# Minibinder variants against a Paracoccaceae DUF3489 protein

The target is a DUF3489 domain-containing protein from Paracoccaceae.

Target sequence: MQDKTINNALLALRRQIDRDNLDGMDHVEALLSLRGVPIPRLSPARKPDVAGKGVMARMIIEALQAGHSTQSGVTAHVAARRPDLSEWDAYRRTSLCLARLKRSGRVVREGRAWRLANKGVIMA

Starting binder: SILRRLRRLIRRAPPKLKRLLRRLLRLLKRAIRRYAGDREALKRALKNIMHEAYNEVVQTAEDNPGDPAIQRNFIAMDAFYNIVKDVVNQ

Predicted starting complex, target first:
Amino acid sequence: MQDKTINNALLALRRQIDRDNLDGMDHVEALLSLRGVPIPRLSPARKPDVAGKGVMARMIIEALQAGHSTQSGVTAHVAARRPDLSEWDAYRRTSLCLARLKRSGRVVREGRAWRLANKGVIMA
Amino acid sequence: SILRRLRRLIRRAPPKLKRLLRRLLRLLKRAIRRYAGDREALKRALKNIMHEAYNEVVQTAEDNPGDPAIQRNFIAMDAFYNIVKDVVNQ
């Protein structure tokens, strides 16, 4: 309980340092690491707030299923379905989502190409 | 004002990222001079420069979610990307 309060205070300070461009980010992150607290990603400074969790992931998976394999091709697929996004924001969101899908095992990166991971194939 | 904002980000960036961001700033300045009379070519050049740099830093950050130095690299690159985006799209 007391450790949770300290950890939450450090996380809040970290957000304030980022938001207000203050000094001390290195020290706060070091303290969080020493305490074993996972350090969450900070939000981008200008994020379009999109409802619907997994919507981006579904569009990217659909792009890969349709045969797109480059980040540019996947981004174009996303941009066509989200005309409210600039190409810059579509690329940024696509980059983030591809990386998360890779970390979770849903896609693989082969050089500059992306593809869906093979289900049930575990190479021993 | 844009150059001042970008230089401030570079000054605060981790040492390993400073070199990358300084190179990026030089590439952006060169593109601005090269394409001064062609707004669409300039926009494409700035976009391509930033997309390349952003993707690699994002991939590293997502592969290392518990490394605070790598996460700070991502935050600095994300801020740099959005500043250039705002200027290009104004």

All structures and changes in binding described here are computed predictions, and none has been checked by measurement.

## 1. Positions 55 and 59

With N to S at position 55 and Q to N at position 59, computed binding goes up, and this variant becomes the current lead. Both mutations shorten polar side chains on binder helix 3. S55 still hydrogen-bonds to target Q71 and rests against Y91. N59 keeps the hydrogen bond to target K102 and the packing on W114, while trading A99 for R109. This variant alone cannot say which mutation helps.

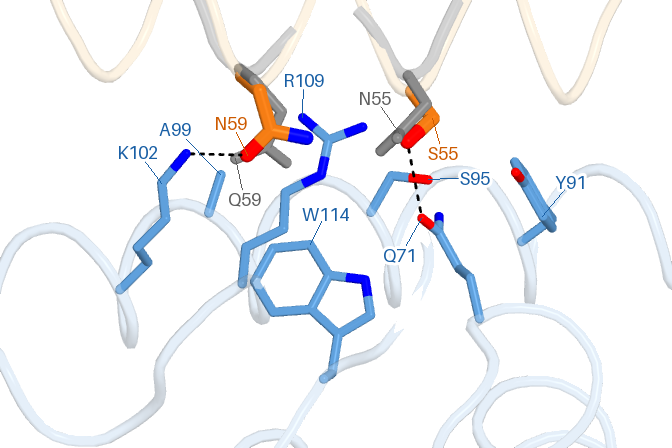
Binder N to S at position 55 and Q to N at position 59, with old side chains gray, new ones orange and target residues, including Q71, Y91, K102 and W114, blue. In every panel, a dashed line is a polar contact in that particular model; the description keeps to bonds found in a majority of the models.

## 2. Position 51

H to F at position 51 raises computed binding and is carried forward. The histidine packs on target Y91, with a backbone hydrogen bond to it. Phenylalanine keeps both and also reaches target E87 and W88. A larger, nonpolar ring probably covers this aromatic patch better.

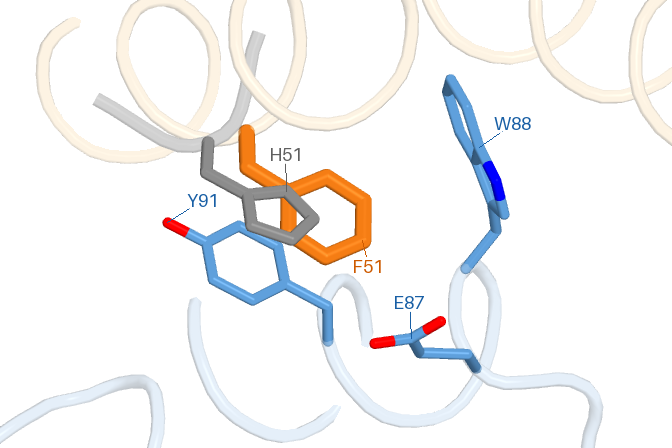
H to F at position 51, beside target E87, W88 and Y91.

## 3. Positions 50 and 56

M to Y at position 50 and E to D at position 56 leave computed binding about level, so the current lead stays. Y50 keeps the methionine's packing on target W88 and adds a hydrogen bond to R92, while the shorter D56 loses the salt bridge to target R109. The pose shifts, and binder D63 pairs with R109 instead. Gains and losses may cancel.

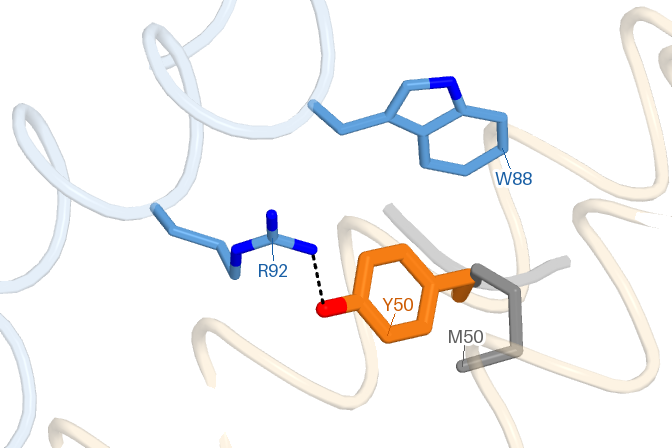
M to Y at position 50, near target W88 and R92.

## 4. Positions 63 and 81

Computed binding falls sharply with D to S at position 63 and Y to L at position 81, and no reliable complex is predicted. In the current lead, D63 forms a salt bridge with target K102. Y81, on helix 4, packs against target W88 and R92 and hydrogen-bonds to the W88 backbone. Serine lacks the charge and leucine lacks the ring and hydroxyl, so either could be responsible.

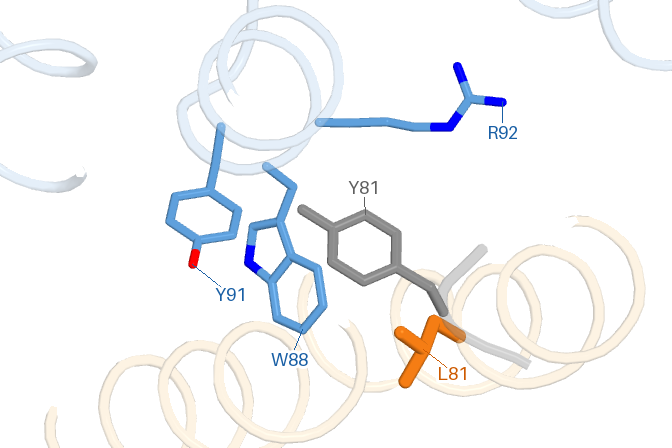
Y to L at position 81, with target W88, Y91 and R92.

## 5. Position 59

Reverting N to Q at position 59 makes little difference to computed binding, and N59 is retained. Despite a shift in pose, either amide hydrogen-bonds to target K102 and lies against R109 and W114. This suggests that the first variant owes more to S55.

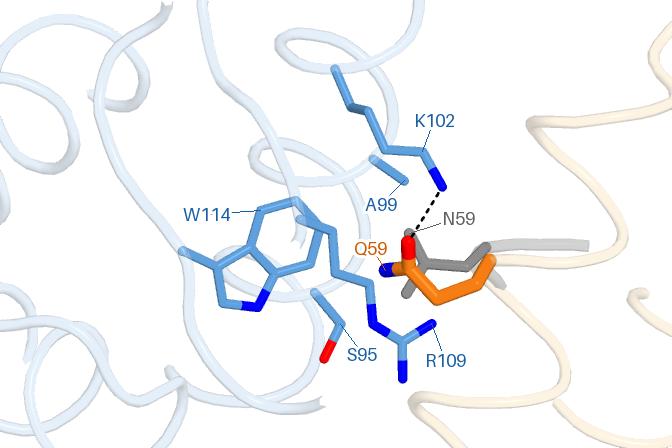
N to Q at position 59, near target K102, R109 and W114.

## 6. Positions 54 and 84

Y to W at position 54 together with V to I at position 84 holds computed binding roughly steady, and neither is kept. The tyrosine lies on target R92 and S95, whereas tryptophan contacts Y91, R92 and L96 and hydrogen-bonds to the R92 backbone. I84 meets target W88 as valine does. The extra bulk seems to fit without paying off.

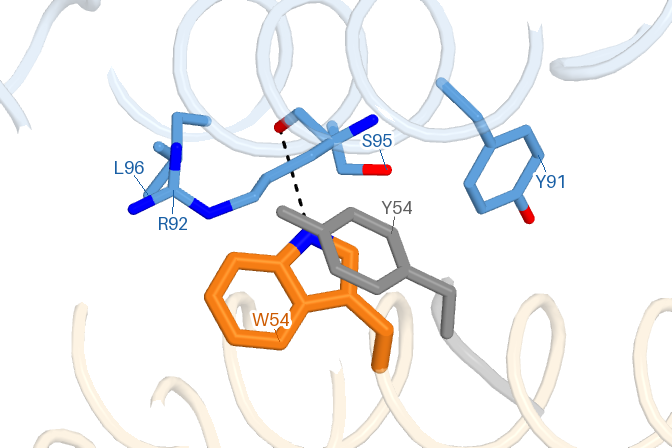
Y to W at position 54, among target Y91, R92, S95 and L96.

## 7. Position 51

F to R at position 51 sends computed binding far down. The model cannot place this variant with confidence. Although target E87 offers a nearby negative charge, a flexible, charged arginine is probably a poor substitute for a ring lying against target W88 and Y91.

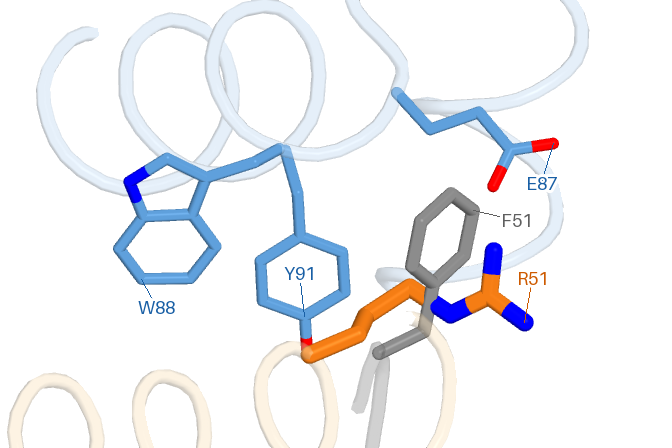
F to R at position 51, beside target E87, W88 and Y91.

## 8. Positions 47 and 75

Computed binding goes up with K to A at position 47 and I to A at position 75, making this variant the current lead. A47 gives up the lysine's packing and salt bridge with target E87 but still touches W88. Position 75, on helix 4, has no persistent target contact before or after. Elsewhere, binder K85 gains packing on target D89, and binder N89 gains a hydrogen bond to target S86. Helix 4 may settle more closely, but neither mutation can be credited alone.

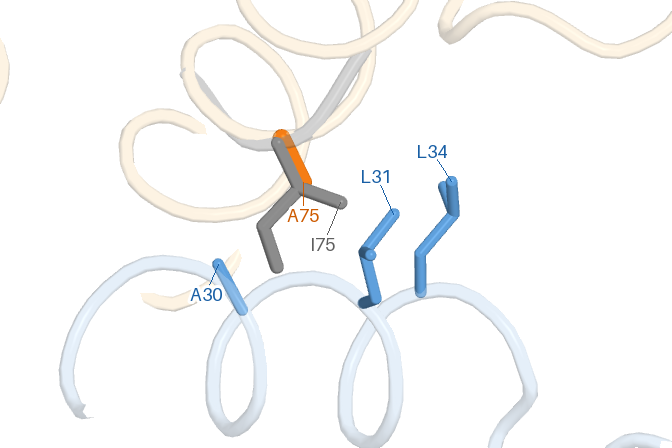
I to A at position 75, with target A30, L31 and L34.

## 9. Positions 32 and 81

Pairing I to M at position 32 with Y to F at position 81 lowers computed binding steeply. The binder takes a different pose, in which F81 has none of the tyrosine's contacts with target W88 and R92. Position 32, on helix 2, makes no lasting target contact in either design, so the missing hydroxyl is the likelier cause.

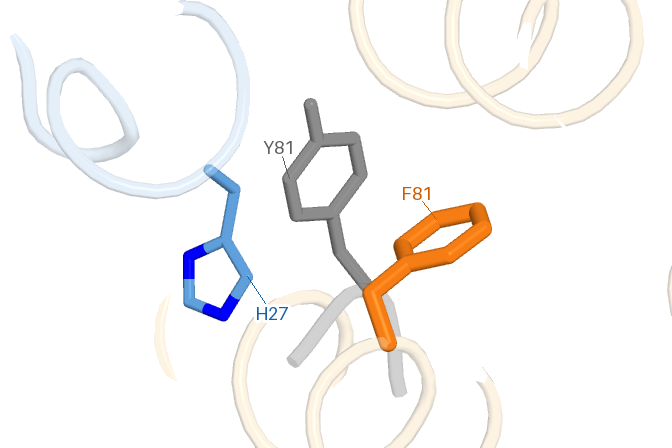
Y to F at position 81, with target H27.

## 10. Position 62

E to S at position 62 causes a large drop in computed binding and leaves the pose uncertain. In the current lead, this helix 3 glutamate packs against target A99 and R100. Serine is probably too short to do so, and it removes a negative charge beside the target's basic R100, K102 and R103.

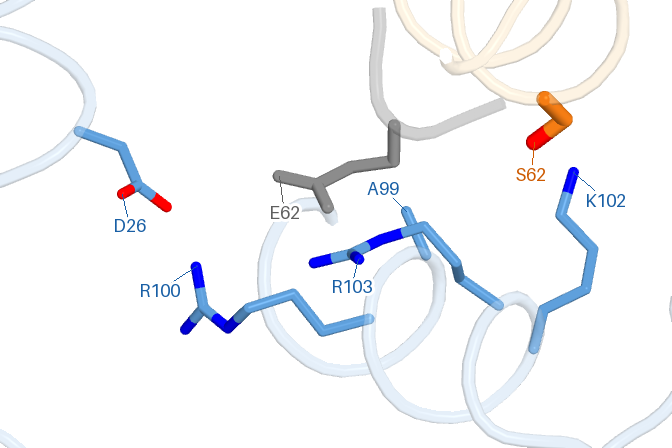
E to S at position 62, near target A99, R100, K102 and R103.

## 11. Position 55

When S to N at position 55 restores the starting residue, computed binding goes down. Asparagine keeps the hydrogen bond to target Q71 and the contact with Y91, and also presses against Q71. Along the helix, binder E56 loses its salt bridge to target R109, and binder N59 its hydrogen bond to target K102. The smaller serine may let these neighbors sit closer.

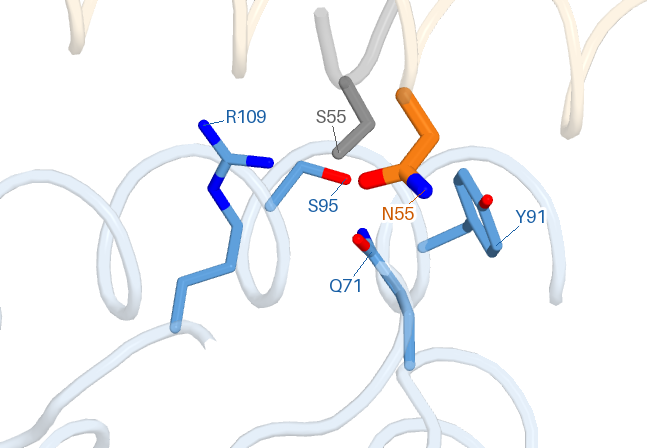
S to N at position 55, near target Q71, Y91 and R109.

## 12. Positions 72 and 81

R to A at position 72 plus Y to F at position 81 gives much lower computed binding, with no dependable pose. Binder R72, on helix 4, has no stable target contact to lose. Suspicion again falls on removing the hydroxyl that links Y81 to the backbone of target W88.

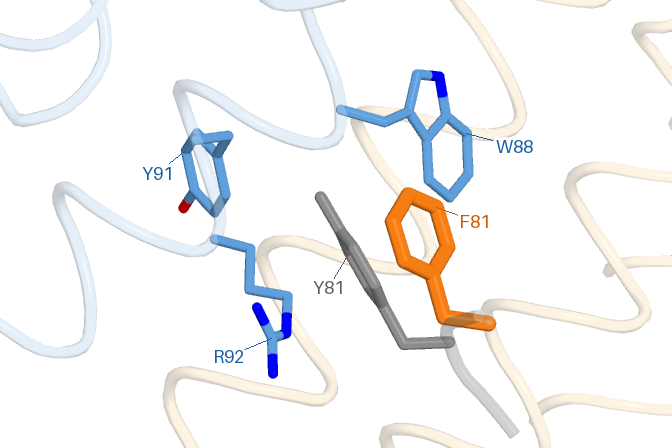
Y to F at position 81, with target W88, Y91 and R92.

## 13. Positions 62 and 72

Computed binding plunges with E to F at position 62 and R to L at position 72. No trustworthy complex emerges. Phenylalanine offers bulk beside target A99 and R100 but, like serine, no charge. That fits a preference for an acidic residue, although the mutation at position 72 may contribute.

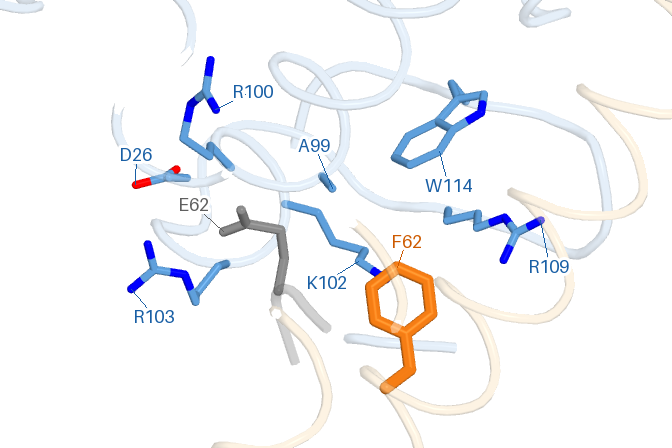
E to F at position 62, near target A99, R100, K102 and R103.

## 14. Positions 51 and 85

The variant carrying F to L at position 51 and K to F at position 85 has far lower computed binding and no settled pose. Leucine removes the ring facing target W88 and Y91. On helix 4, F85 cannot replace the lysine's salt bridge to target D89. The two effects cannot be separated here.

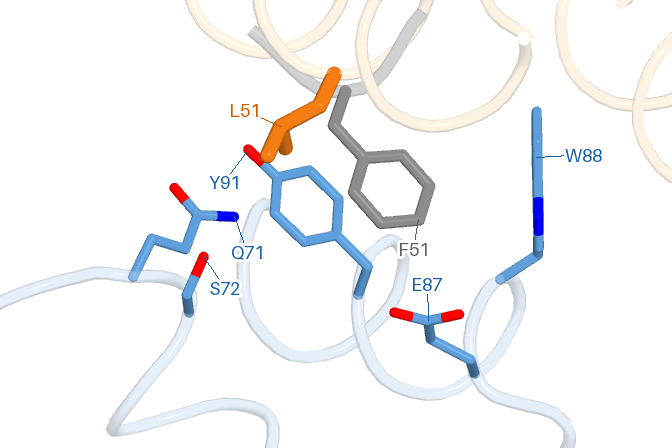
F to L at position 51, beside target E87, W88 and Y91.

## 15. Position 87

V to A at position 87 leaves computed binding essentially unchanged and is not adopted. Neither side chain holds a target contact from this spot on helix 4. Binder E62 loses its packing on target R100, at no apparent cost.

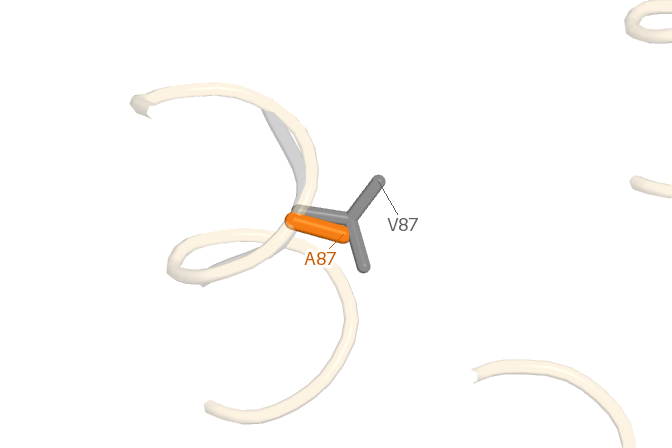
V to A at position 87, with no target residue close enough to draw.

## 16. Position 81

On its own, Y to F at position 81 drives computed binding far down. The binder can no longer be placed reliably. Only the hydroxyl is removed, which points to its hydrogen bond with the target W88 backbone as an anchor. This mutation is enough to account for the losses in variants 9 and 12.

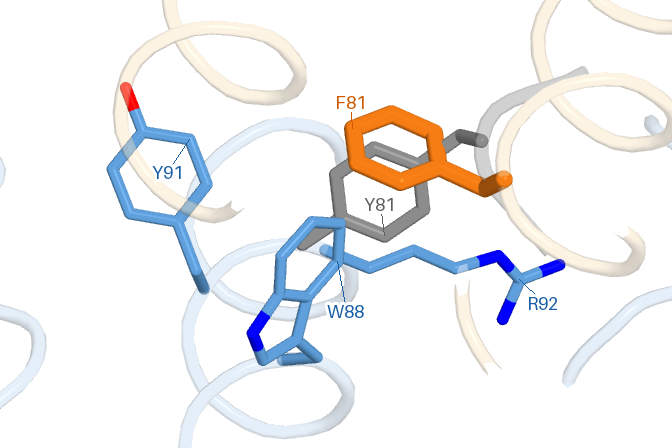
Y to F at position 81, with target W88, Y91 and R92.

## 17. Positions 58 and 81

Combining V to I at position 58 with Y to F at position 81 cuts computed binding heavily. The pose is again unresolved. In the current lead, V58 on helix 3 nestles against target S95 and L96. Isoleucine does not make up for the lost hydroxyl, and its own effect remains unknown.

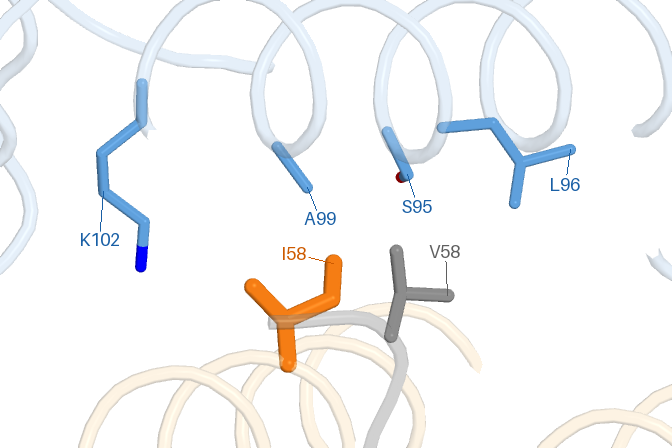
V to I at position 58, near target S95, L96 and A99.

## 18. Positions 51 and 72

Computed binding goes down with F to H at position 51 and R to A at position 72. H51 keeps the backbone hydrogen bond to target Y91 and the packing on W88 and Y91, but no longer reaches E87. Binder N89 also loses its hydrogen bond to target S86. Position 72 stays out of steady contact. The result agrees with variant 2, though A72 may share the blame.

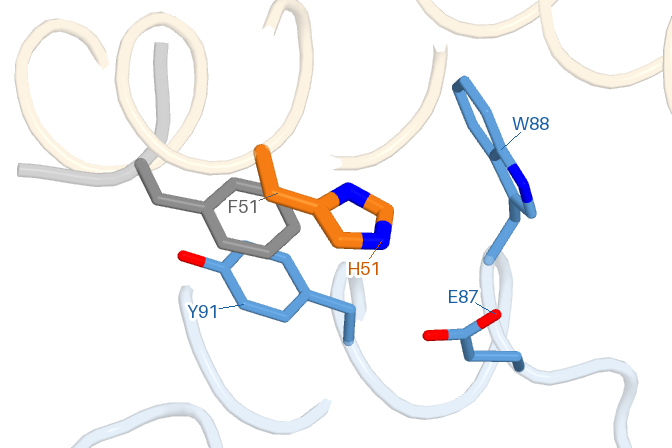
F to H at position 51, beside target E87, W88 and Y91.

## 19. Positions 56 and 85

E to K at position 56 and K to E at position 85 bring computed binding down sharply, leaving no credible pose. In the current lead, E56 pairs with target R109 and K85 with target D89. Both reversals put like charges together, so repulsion is a plausible cause.

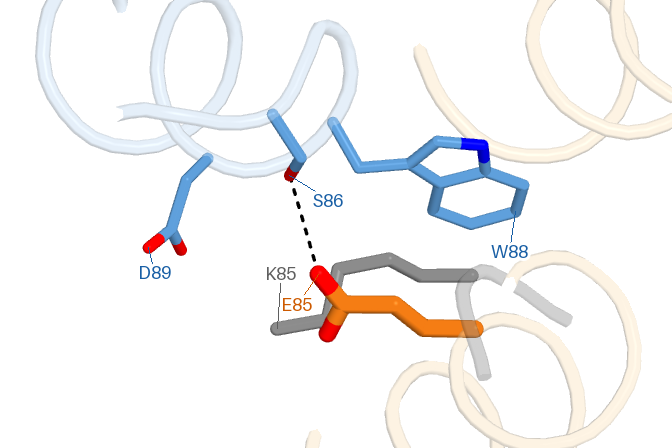
K to E at position 85, near target S86, W88 and D89.

## The best design and what the target favors

Variant 8 is the best overall, with computed binding far above the start. It carries A47, F51, S55, N59 and A75.

Final binder: SILRRLRRLIRRAPPKLKRLLRRLLRLLKRAIRRYAGDREALKRALANIMFEAYSEVVNTAEDNPGDPAIQRNFAAMDAFYNIVKDVVNQ

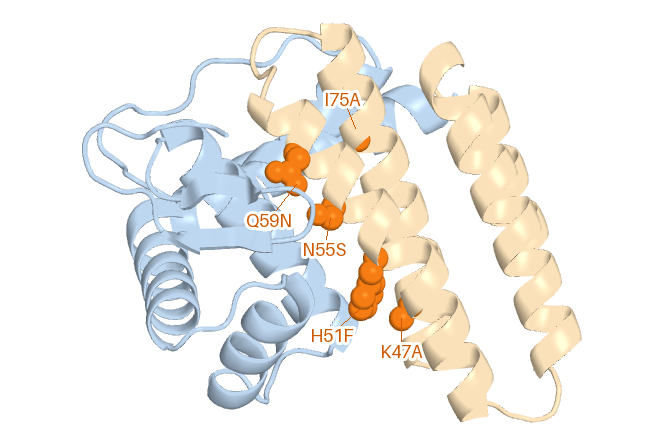
The final complex, with the target pale blue, the binder pale orange and side chains that differ from the start as orange spheres.

The predictions favor an interface built from binder helices 3 and 4 around target W88, Y91 and R92. Binder L46, A47, M50, V84 and V88 surround W88 with nonpolar side chains, while V58 and F74 cover target L96. Position 81 needs tyrosine, apparently for its hydrogen bond to the W88 backbone. Position 51 does best with phenylalanine, and position 55 with a small serine facing target Q71. Position 59 accepts either amide, and position 54 appears to take tyrosine or tryptophan.

Around this core, the modelled charges complement the target. Glutamate at binder position 62 is favored beside target R100. Binder E52, E56, D63 and D78 pair with target R112, R109, K102 and R92, respectively, and binder K85 pairs with target D89, although none of these bridges is tested alone. The predictions argue against losing the Y81 hydroxyl, placing arginine at position 51, replacing E62 with a neutral residue, or reversing the charges at positions 56 and 85 together.